# Side-chain swaps in a minibinder against a Sphaerotilaceae N-acetyltransferase

The binder covered a patch of the N-acetyltransferase made up of a glycine-containing loop, the start of the helix that follows it, and a nearby helix bearing serine, tyrosine and arginine side chains. All structures and outcomes described here were predicted by a model, and none was checked by experiment.

Target sequence: MNPPVQHNPDQNRFECSLQGALALCQYRRRDGGVDFVHTEVPEALSGQGVAAAMVRQALEWARSEGLSVRPLCSYVASYMRRHPETQDLLERGA

Starting binder, 64 residues: MKSIKDFKKKLKKMSKKEAKAFAAKFESLDNFYDFMFNNYSDAKLKKMEKKIDKLWKELKKKAQ

Here is the predicted structure of the unmutated complex.
Amino acid sequence: MNPPVQHNPDQNRFECSLQGALALCQYRRRDGGVDFVHTEVPEALSGQGVAAAMVRQALEWARSEGLSVRPLCSYVASYMRRHPETQDLLERGA
Amino acid sequence: MKSIKDFKKKLKKMSKKEAKAFAAKFESLDNFYDFMFNNYSDAKLKKMEKKIDKLWKELKKKAQ
Repeated sequence: MNPPVQHNPDQNRFECSLQGALALCQYRRRDGGVDFVHTEVPEALSGQGVAAAMVRQALEWARSEGLSVRPLCSYVASYMRRHPETQDLLERGA
Repeated sequence: MKSIKDFKKKLKKMSKKEAKAFAAKFESLDNFYDFMFNNYSDAKLKKMEKKIDKLWKELKKKAQ
């Protein structure tokens, strides 16, 4: 299954809705940057790659917007460490 | 929430057949990370990552 990740800018999050459950990756905009502050996947959606898909699209969006990233939630921090191609987005000192 | 040590104990007890079935659920290391972050915790992020990497290798080896 590959439910589309959707960007919800009014709620400052990326979402994936599947099987009546909602996964989310919450961010907070700053001047020239974005903080990823919370990633949540319901147990029913666990292990299906939903979090990775949301984070991948969120980081692609941050790049397209010219935003530097602070990965303040542990999942996004871990994702960026495991995907070196994303590390140029890291804000200095992040 | 359960600790990563609890998962390590479960993996150690899996038969090869059980490990193959379990490993097949994860298309990639990213899917395994999703599973582990959602089901297990550790107080320190880098320590958790080292444990997950090691368990992924152990799962794949057992599933051979």

At the outset, the binder's third helix supplied most of the interface. Its Asp30, Tyr33, Asp34 and Phe37 faced the target's Gly49–Ala52 stretch and the surface from Ser74 to His83. Each round was built on, and compared with, the current lead, initially the starting design.

## Round 1: Y33W/F37R

Y33W/F37R was predicted to diminish binding. In the third helix, Tyr33 had rested against target Arg82, and Phe37 against Ser74, Tyr75 and Ser78. The variant could not be placed reliably. An arginine near an already positive surface may have been unfavorable, but the two swaps were not separated.

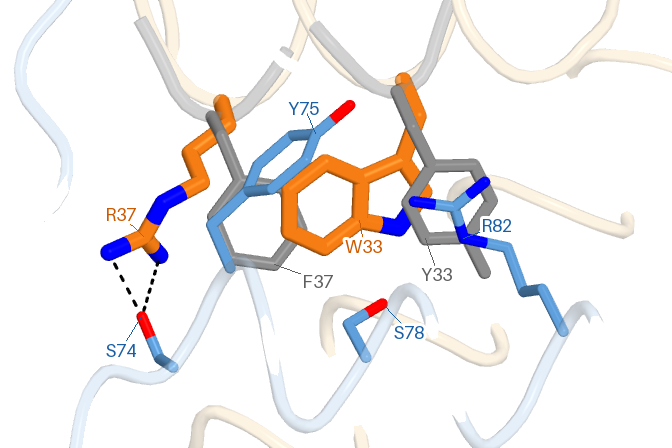
Y33W/F37R is shown with old side chains in gray, new ones in orange, and target Ser74, Tyr75, Ser78 and Arg82 in blue. Each close-up shows one of several predicted models, with close polar atoms joined by dashes; a bond that most other predictions lack is treated as absent in the text.

## Round 2: K47E

The K47E variant ranked lower. Binder Lys47, in the fourth helix, had made no lasting contact with the target, yet reversing its charge left the model unsure of the complex. The contacts did not explain this result.

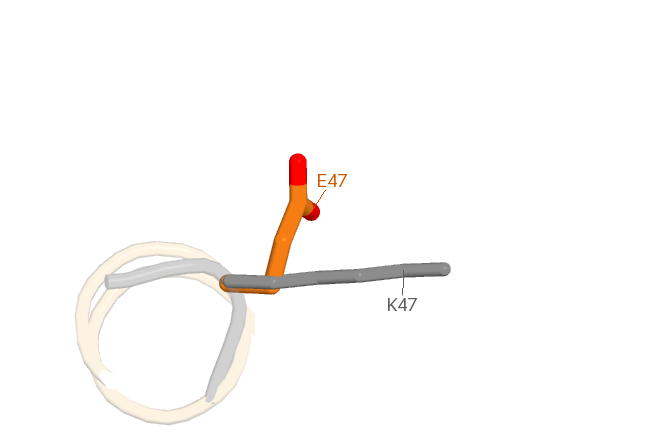
K47E is shown with no target residue near enough to be drawn.

## Round 3: N31A/D34E

N31A/D34E was predicted to boost binding greatly and became the current lead. Binder position 31 only grazed the target loop, before and after. Asp34 had hydrogen-bonded to target Tyr75 and the backbone of Val50, Ala51 and Ala52. Glu34, longer by a methylene, instead bonded along the backbone from Gly47 to Ala51 and touched Val41. Backbone amides at the start of a helix suit a carboxylate, and glutamate may have reached them better, although this round could not apportion credit between the swaps.

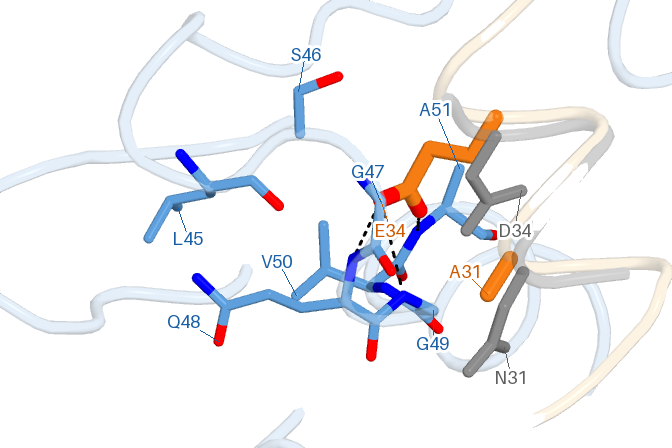
N31A/D34E is shown beside target Leu45 through Ala51.

## Round 4: E49Y

With E49Y, the binder was less likely to bind, by the model. Glu49, in the fourth helix, had formed a salt bridge with target Arg81 and a hydrogen bond with Ser78, whereas tyrosine only leaned against Arg81. Binder Leu29, Asp30 and Tyr33 gained contacts, but these apparently did not repay the lost polar pairing.

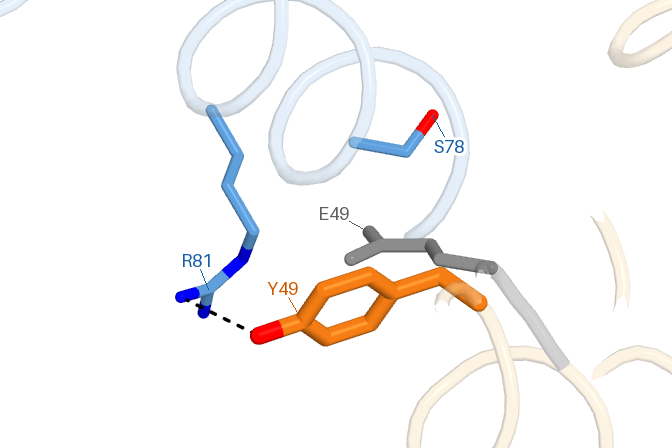
E49Y is shown with target Ser78 and Arg81.

## Round 5: Y33L/E34I

The model predicted Y33L/E34I to be highly damaging. No dependable complex emerged once the binder lost both the Tyr33 ring against target Arg82 and the Glu34 carboxylate in the target loop. Isoleucine's side chain cannot accept hydrogen bonds from backbone amides, a plausible cause, though leucine may have contributed.

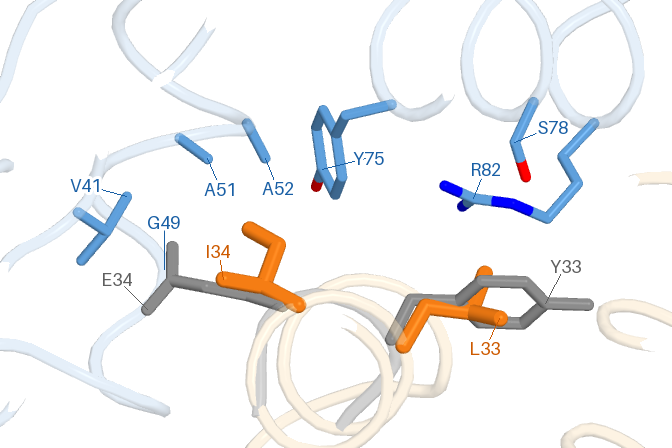
Y33L/E34I, laid onto the earlier design's pose, is shown with target Val41, Gly49, Ala51, Ala52, Tyr75, Ser78 and Arg82.

## Round 6: L45S

L45S ranked far higher and was carried forward. Leu45, in the binder loop before the fourth helix, had touched target Ser74, while serine made no persistent contact. Binder Asp30 gained a backbone hydrogen bond to target Tyr75 and contact with Tyr79, and Glu49 lost its packing against Ser78. The benefit therefore seemed indirect: a smaller residue may have let the binder settle differently.

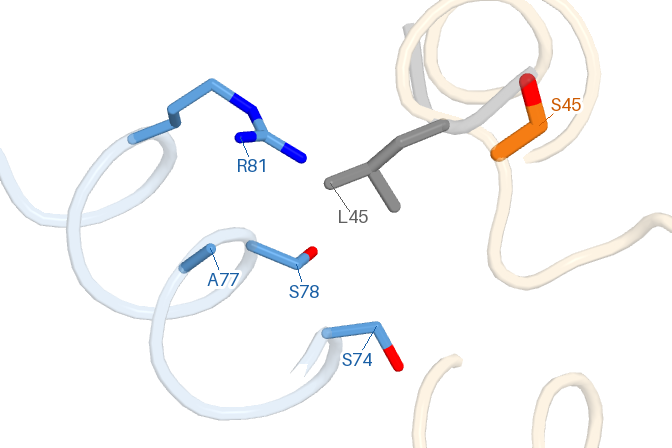
L45S is shown with target Ser74, Ala77, Ser78 and Arg81.

## Round 7: E34D

E34D was predicted to be very harmful. The shorter acid returned to its original bonds with target Tyr75 and the Val50–Ala52 backbone, giving up those to Gly47–Gly49. Binder Asp30 lost its newly gained contacts, and Asn38 lost a hydrogen bond to the target Val41 backbone. With charge unchanged, this pointed to glutamate's reach as an asset in its own right.

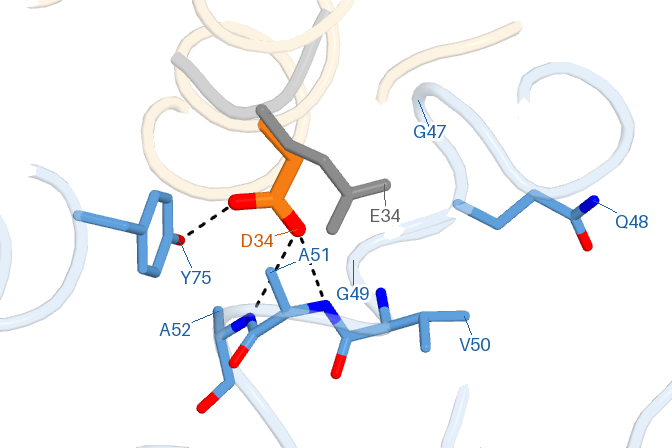
E34D is shown with target Gly47 through Ala52 and Tyr75.

## Round 8: F37L

Predicted binding diminished sharply with F37L. Binder Phe37 had spanned target Ser74 and Tyr75, but leucine reached only Tyr75. Packing of binder Asp30 against Tyr79, and of Asn38 against Ser46, also disappeared. In this lead, the broad ring appeared to help seat the third helix.

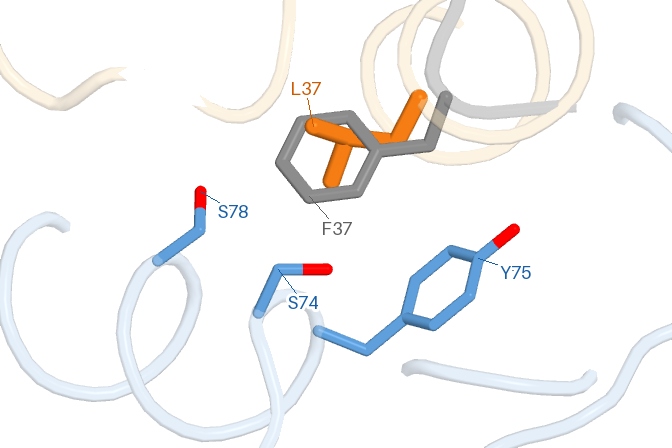
F37L is shown with target Ser74, Tyr75 and Ser78.

## Round 9: E27K

E27K was predicted to be harmless but no improvement, and was not retained. Glu27, in a binder loop, had touched target Met1 and hydrogen-bonded to its backbone, whereas lysine merely brushed it. Chain ends are often mobile, so this contact probably contributed little.

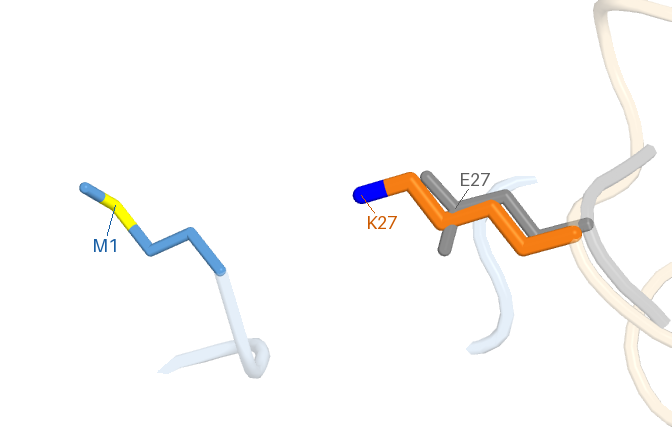
E27K is shown with target Met1.

## Round 10: A31T

A31T made the design much less likely to bind, by the model. Both side chains at this third-helix position only skimmed target Gly47, Gln48 and Gly49. However, binder Phe26 lost contact with Gly47, and Asp30 lost its backbone bond to Tyr75. Threonine is branched near the backbone and favors helices less than alanine does, so it may have disturbed the local fit.

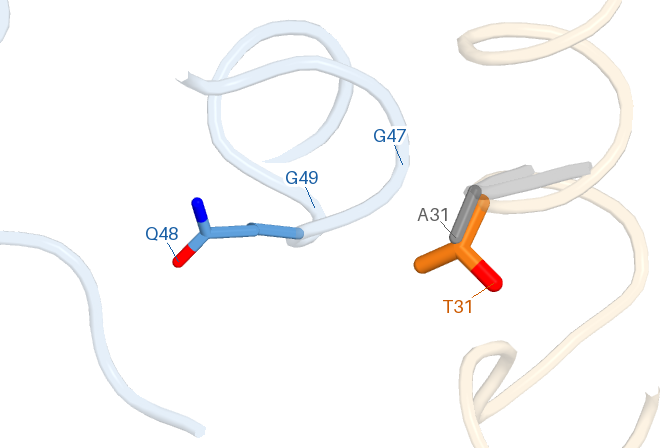
A31T is shown with target Gly47, Gln48 and Gly49.

## Round 11: E34N

E34N ranked lower. The neutral amide touched target Val41, Ala51 and Tyr75 but made none of glutamate's backbone hydrogen bonds. Binder Asn38 also lost its bonds to Val41 and Ser46. Binder Glu27 moved from target Met1 to Gly47 and Gln48, and Ala31 met Gly47, which may have made the penalty milder than for aspartate.

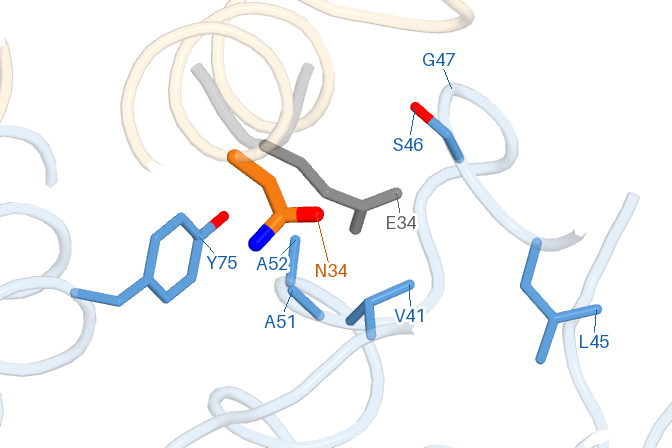
E34N is shown with target Val41, Leu45, Ser46, Gly47, Ala51, Ala52 and Tyr75.

## Round 12: E49W

The model predicted E49W to be advantageous, making it the current lead. Tryptophan gave up the salt bridge to target Arg81 and the hydrogen bond to Ser78, but lay across Ser74, Ala77, Ser78 and Arg81. Binder Leu29 gained contact with Arg82, and Tyr33 with Ser78 and Arg81, while Asp30, Glu34 and Lys46 lost some contacts. The broad indole seemed to cover enough of the target helix to outweigh the lost charge pair, as tyrosine had not.

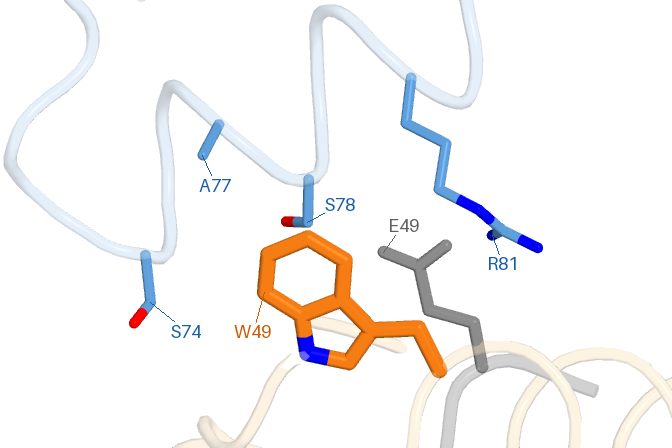
E49W is shown with target Ser74, Ala77, Ser78 and Arg81.

## Round 13: F37L

In the Trp49 lead, F37L was predicted to be tolerated, ranking about level, and Phe37 was kept. Leucine lost target Ser78 but held both Ser74 and Tyr75. Binder Glu34 regained Ala51, while Lys44 lost a backbone bond to Ser74. The contrast with round 8 suggested that Trp49, covering the same target helix, had reduced reliance on the phenyl ring.

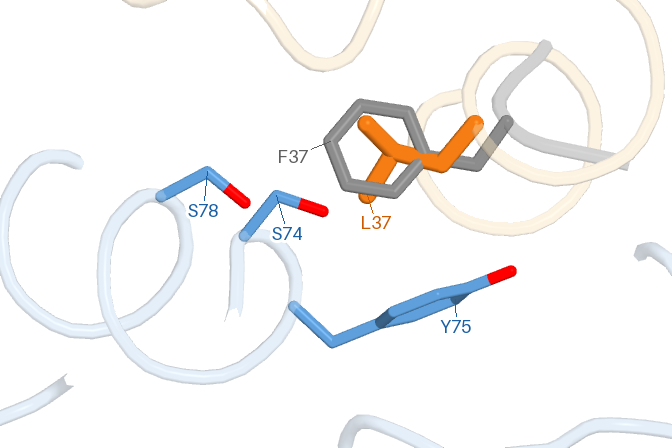
F37L is shown with target Ser74, Tyr75 and Ser78.

## Round 14: D30E/N39L

D30E/N39L ranked far lower, and the model found no convincing placement. Binder Asp30 had formed a salt bridge with target Arg82 and a hydrogen bond with His83 while nestling against Ala52 and Tyr79. Binder Asn39 had hardly reached Glu43 and Ser46. A longer acid may have overfilled the Asp30 site, but an effect of leucine could not be excluded.

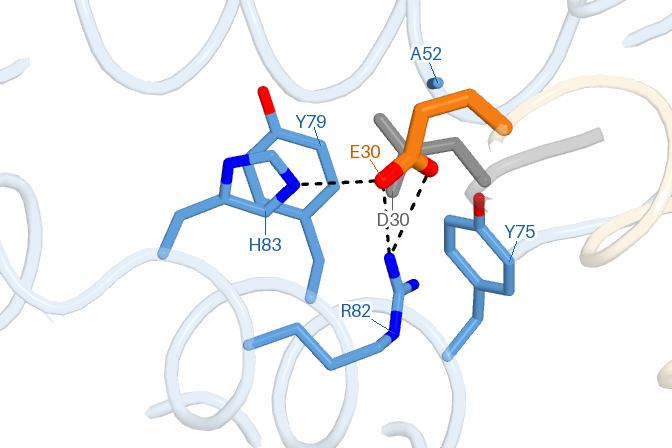
D30E is shown with target Ala52, Tyr75, Tyr79, Arg82 and His83.

## Round 15: L29N/E34R

A steep fall in predicted binding followed L29N/E34R. Binder Leu29 had lain against target Arg82, and Glu34 had bonded to the Gly49–Ala51 backbone. The variant's position was too uncertain to assign contacts. Arginine is bulky, positive and a hydrogen-bond donor, a poor match for backbone amides, although its effect was not isolated.

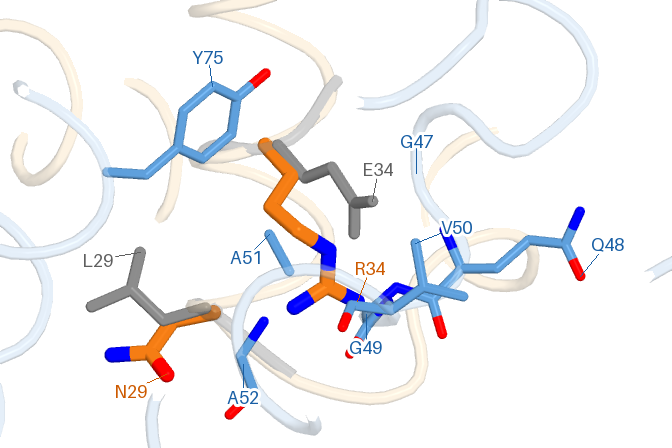
L29N/E34R, laid onto the earlier design's pose, is shown with target Gly47 through Ala52 and Tyr75.

## Round 16: E34R/F35Y

E34R/F35Y was predicted to be severely damaging. The binder again lost the Glu34 carboxylate and could not be docked with confidence. Its Phe35 had only skirted target Ser46 and Gly47, and adding a hydroxyl is a modest change. Arg34, shared with the previous round, was thus the likelier cause, though this remained an inference.

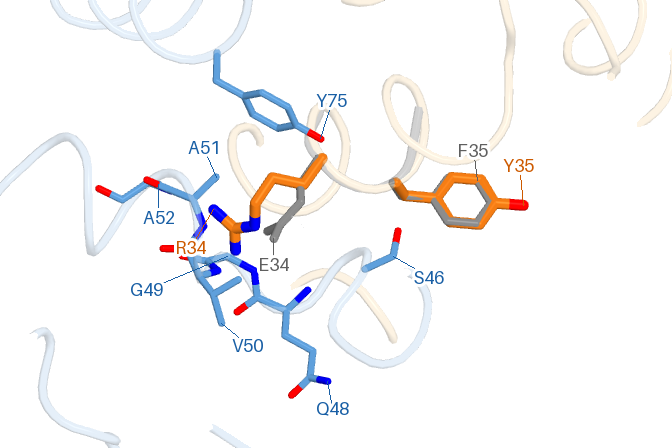
E34R/F35Y, laid onto the earlier design's pose, is shown with target Ser46, Gln48 through Ala52, and Tyr75.

## Round 17: W49Q

The W49Q variant was far less likely to bind, by the model. Glutamine hydrogen-bonded to target Ser78 and Arg81 but lost the indole's broad coverage. Contacts of binder Leu29 with Arg82, Tyr33 with Ser78, and Lys44 with Ser74 also vanished. Neutral hydrogen bonds were apparently a poor substitute for that packing.

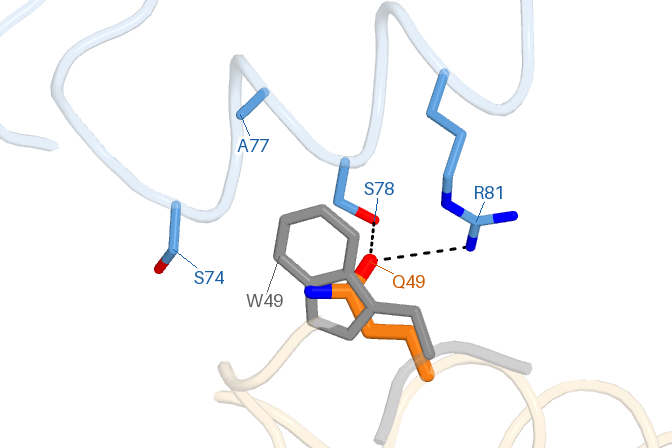
W49Q is shown with target Ser74, Ala77, Ser78 and Arg81.

## Round 18: E34D

Made in the Trp49 lead, E34D was predicted to diminish binding. Aspartate bonded to the target's Val50–Ala52 backbone instead of Gly49–Ala51 and lost touch with Val41 and Gly47. The hydrogen bond to target Ser46 passed from binder Asn38 to Asn39. The penalty was smaller than in round 7, perhaps because Trp49 steadied the interface.

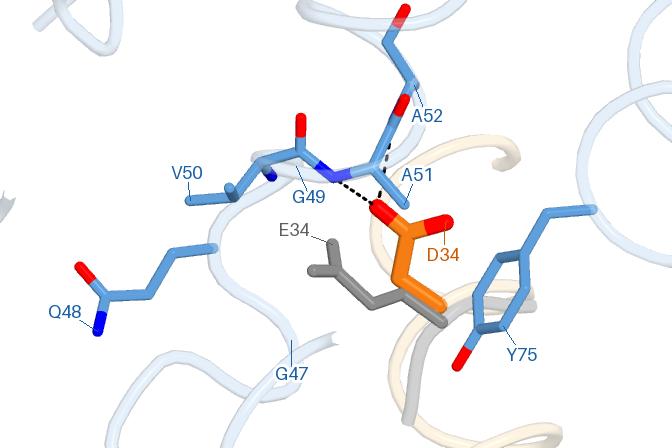
E34D is shown with target Gly47 through Ala52 and Tyr75.

## The final design

The best design was the round 12 lead, carrying N31A/D34E/L45S/E49W. It ranked far higher than the start, and its interface was predicted with confidence.

Final sequence: MKSIKDFKKKLKKMSKKEAKAFAAKFESLDAFYEFMFNNYSDAKSKKMWKKIDKLWKELKKKAQ

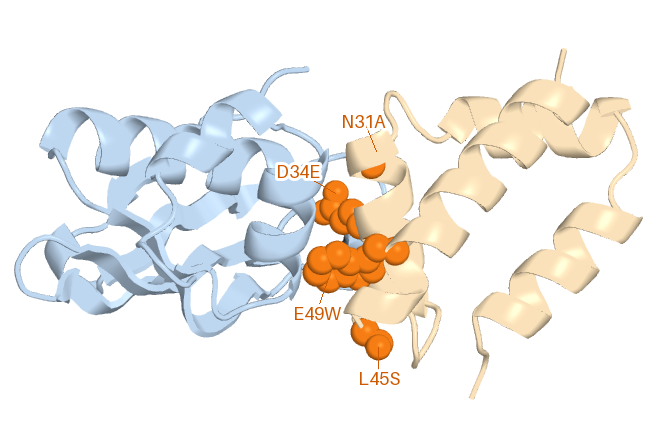
The whole final complex is shown with the target in pale blue, the binder in pale orange, and side chains that differ from the start as orange spheres.

## What the predictions favor against this target

The predictions favored a glutamate at binder position 34, long enough to accept hydrogen bonds from the target's Gly49–Ala51 backbone. Aspartate and asparagine ranked lower, as did every paired swap placing isoleucine or arginine there.

On the target's Ser74–Arg81 helix face, tryptophan was preferred at binder position 49. Glutamate ranked above tyrosine, and glutamine fell far below tryptophan, suggesting a need for either broad coverage or a charge partner for Arg81. Binder position 37 favored phenylalanine, with leucine tolerated only alongside Trp49.

The modelled interface also rested on binder Asp30 pairing with target Arg82 and His83, Leu29 and Tyr33 flanking Arg82, Asn38 bonding to Val41, Ser46 and Tyr75, and Asp53 pairing with Arg81. None was changed alone, so their individual requirements remained uncertain.

At the margins, the predictions favored small side chains in the binder, alanine over threonine at position 31 and serine over leucine at 45. Charge reversal made little difference at binder position 27 but was disfavored at 47, even though Lys47 had no lasting contact with the target.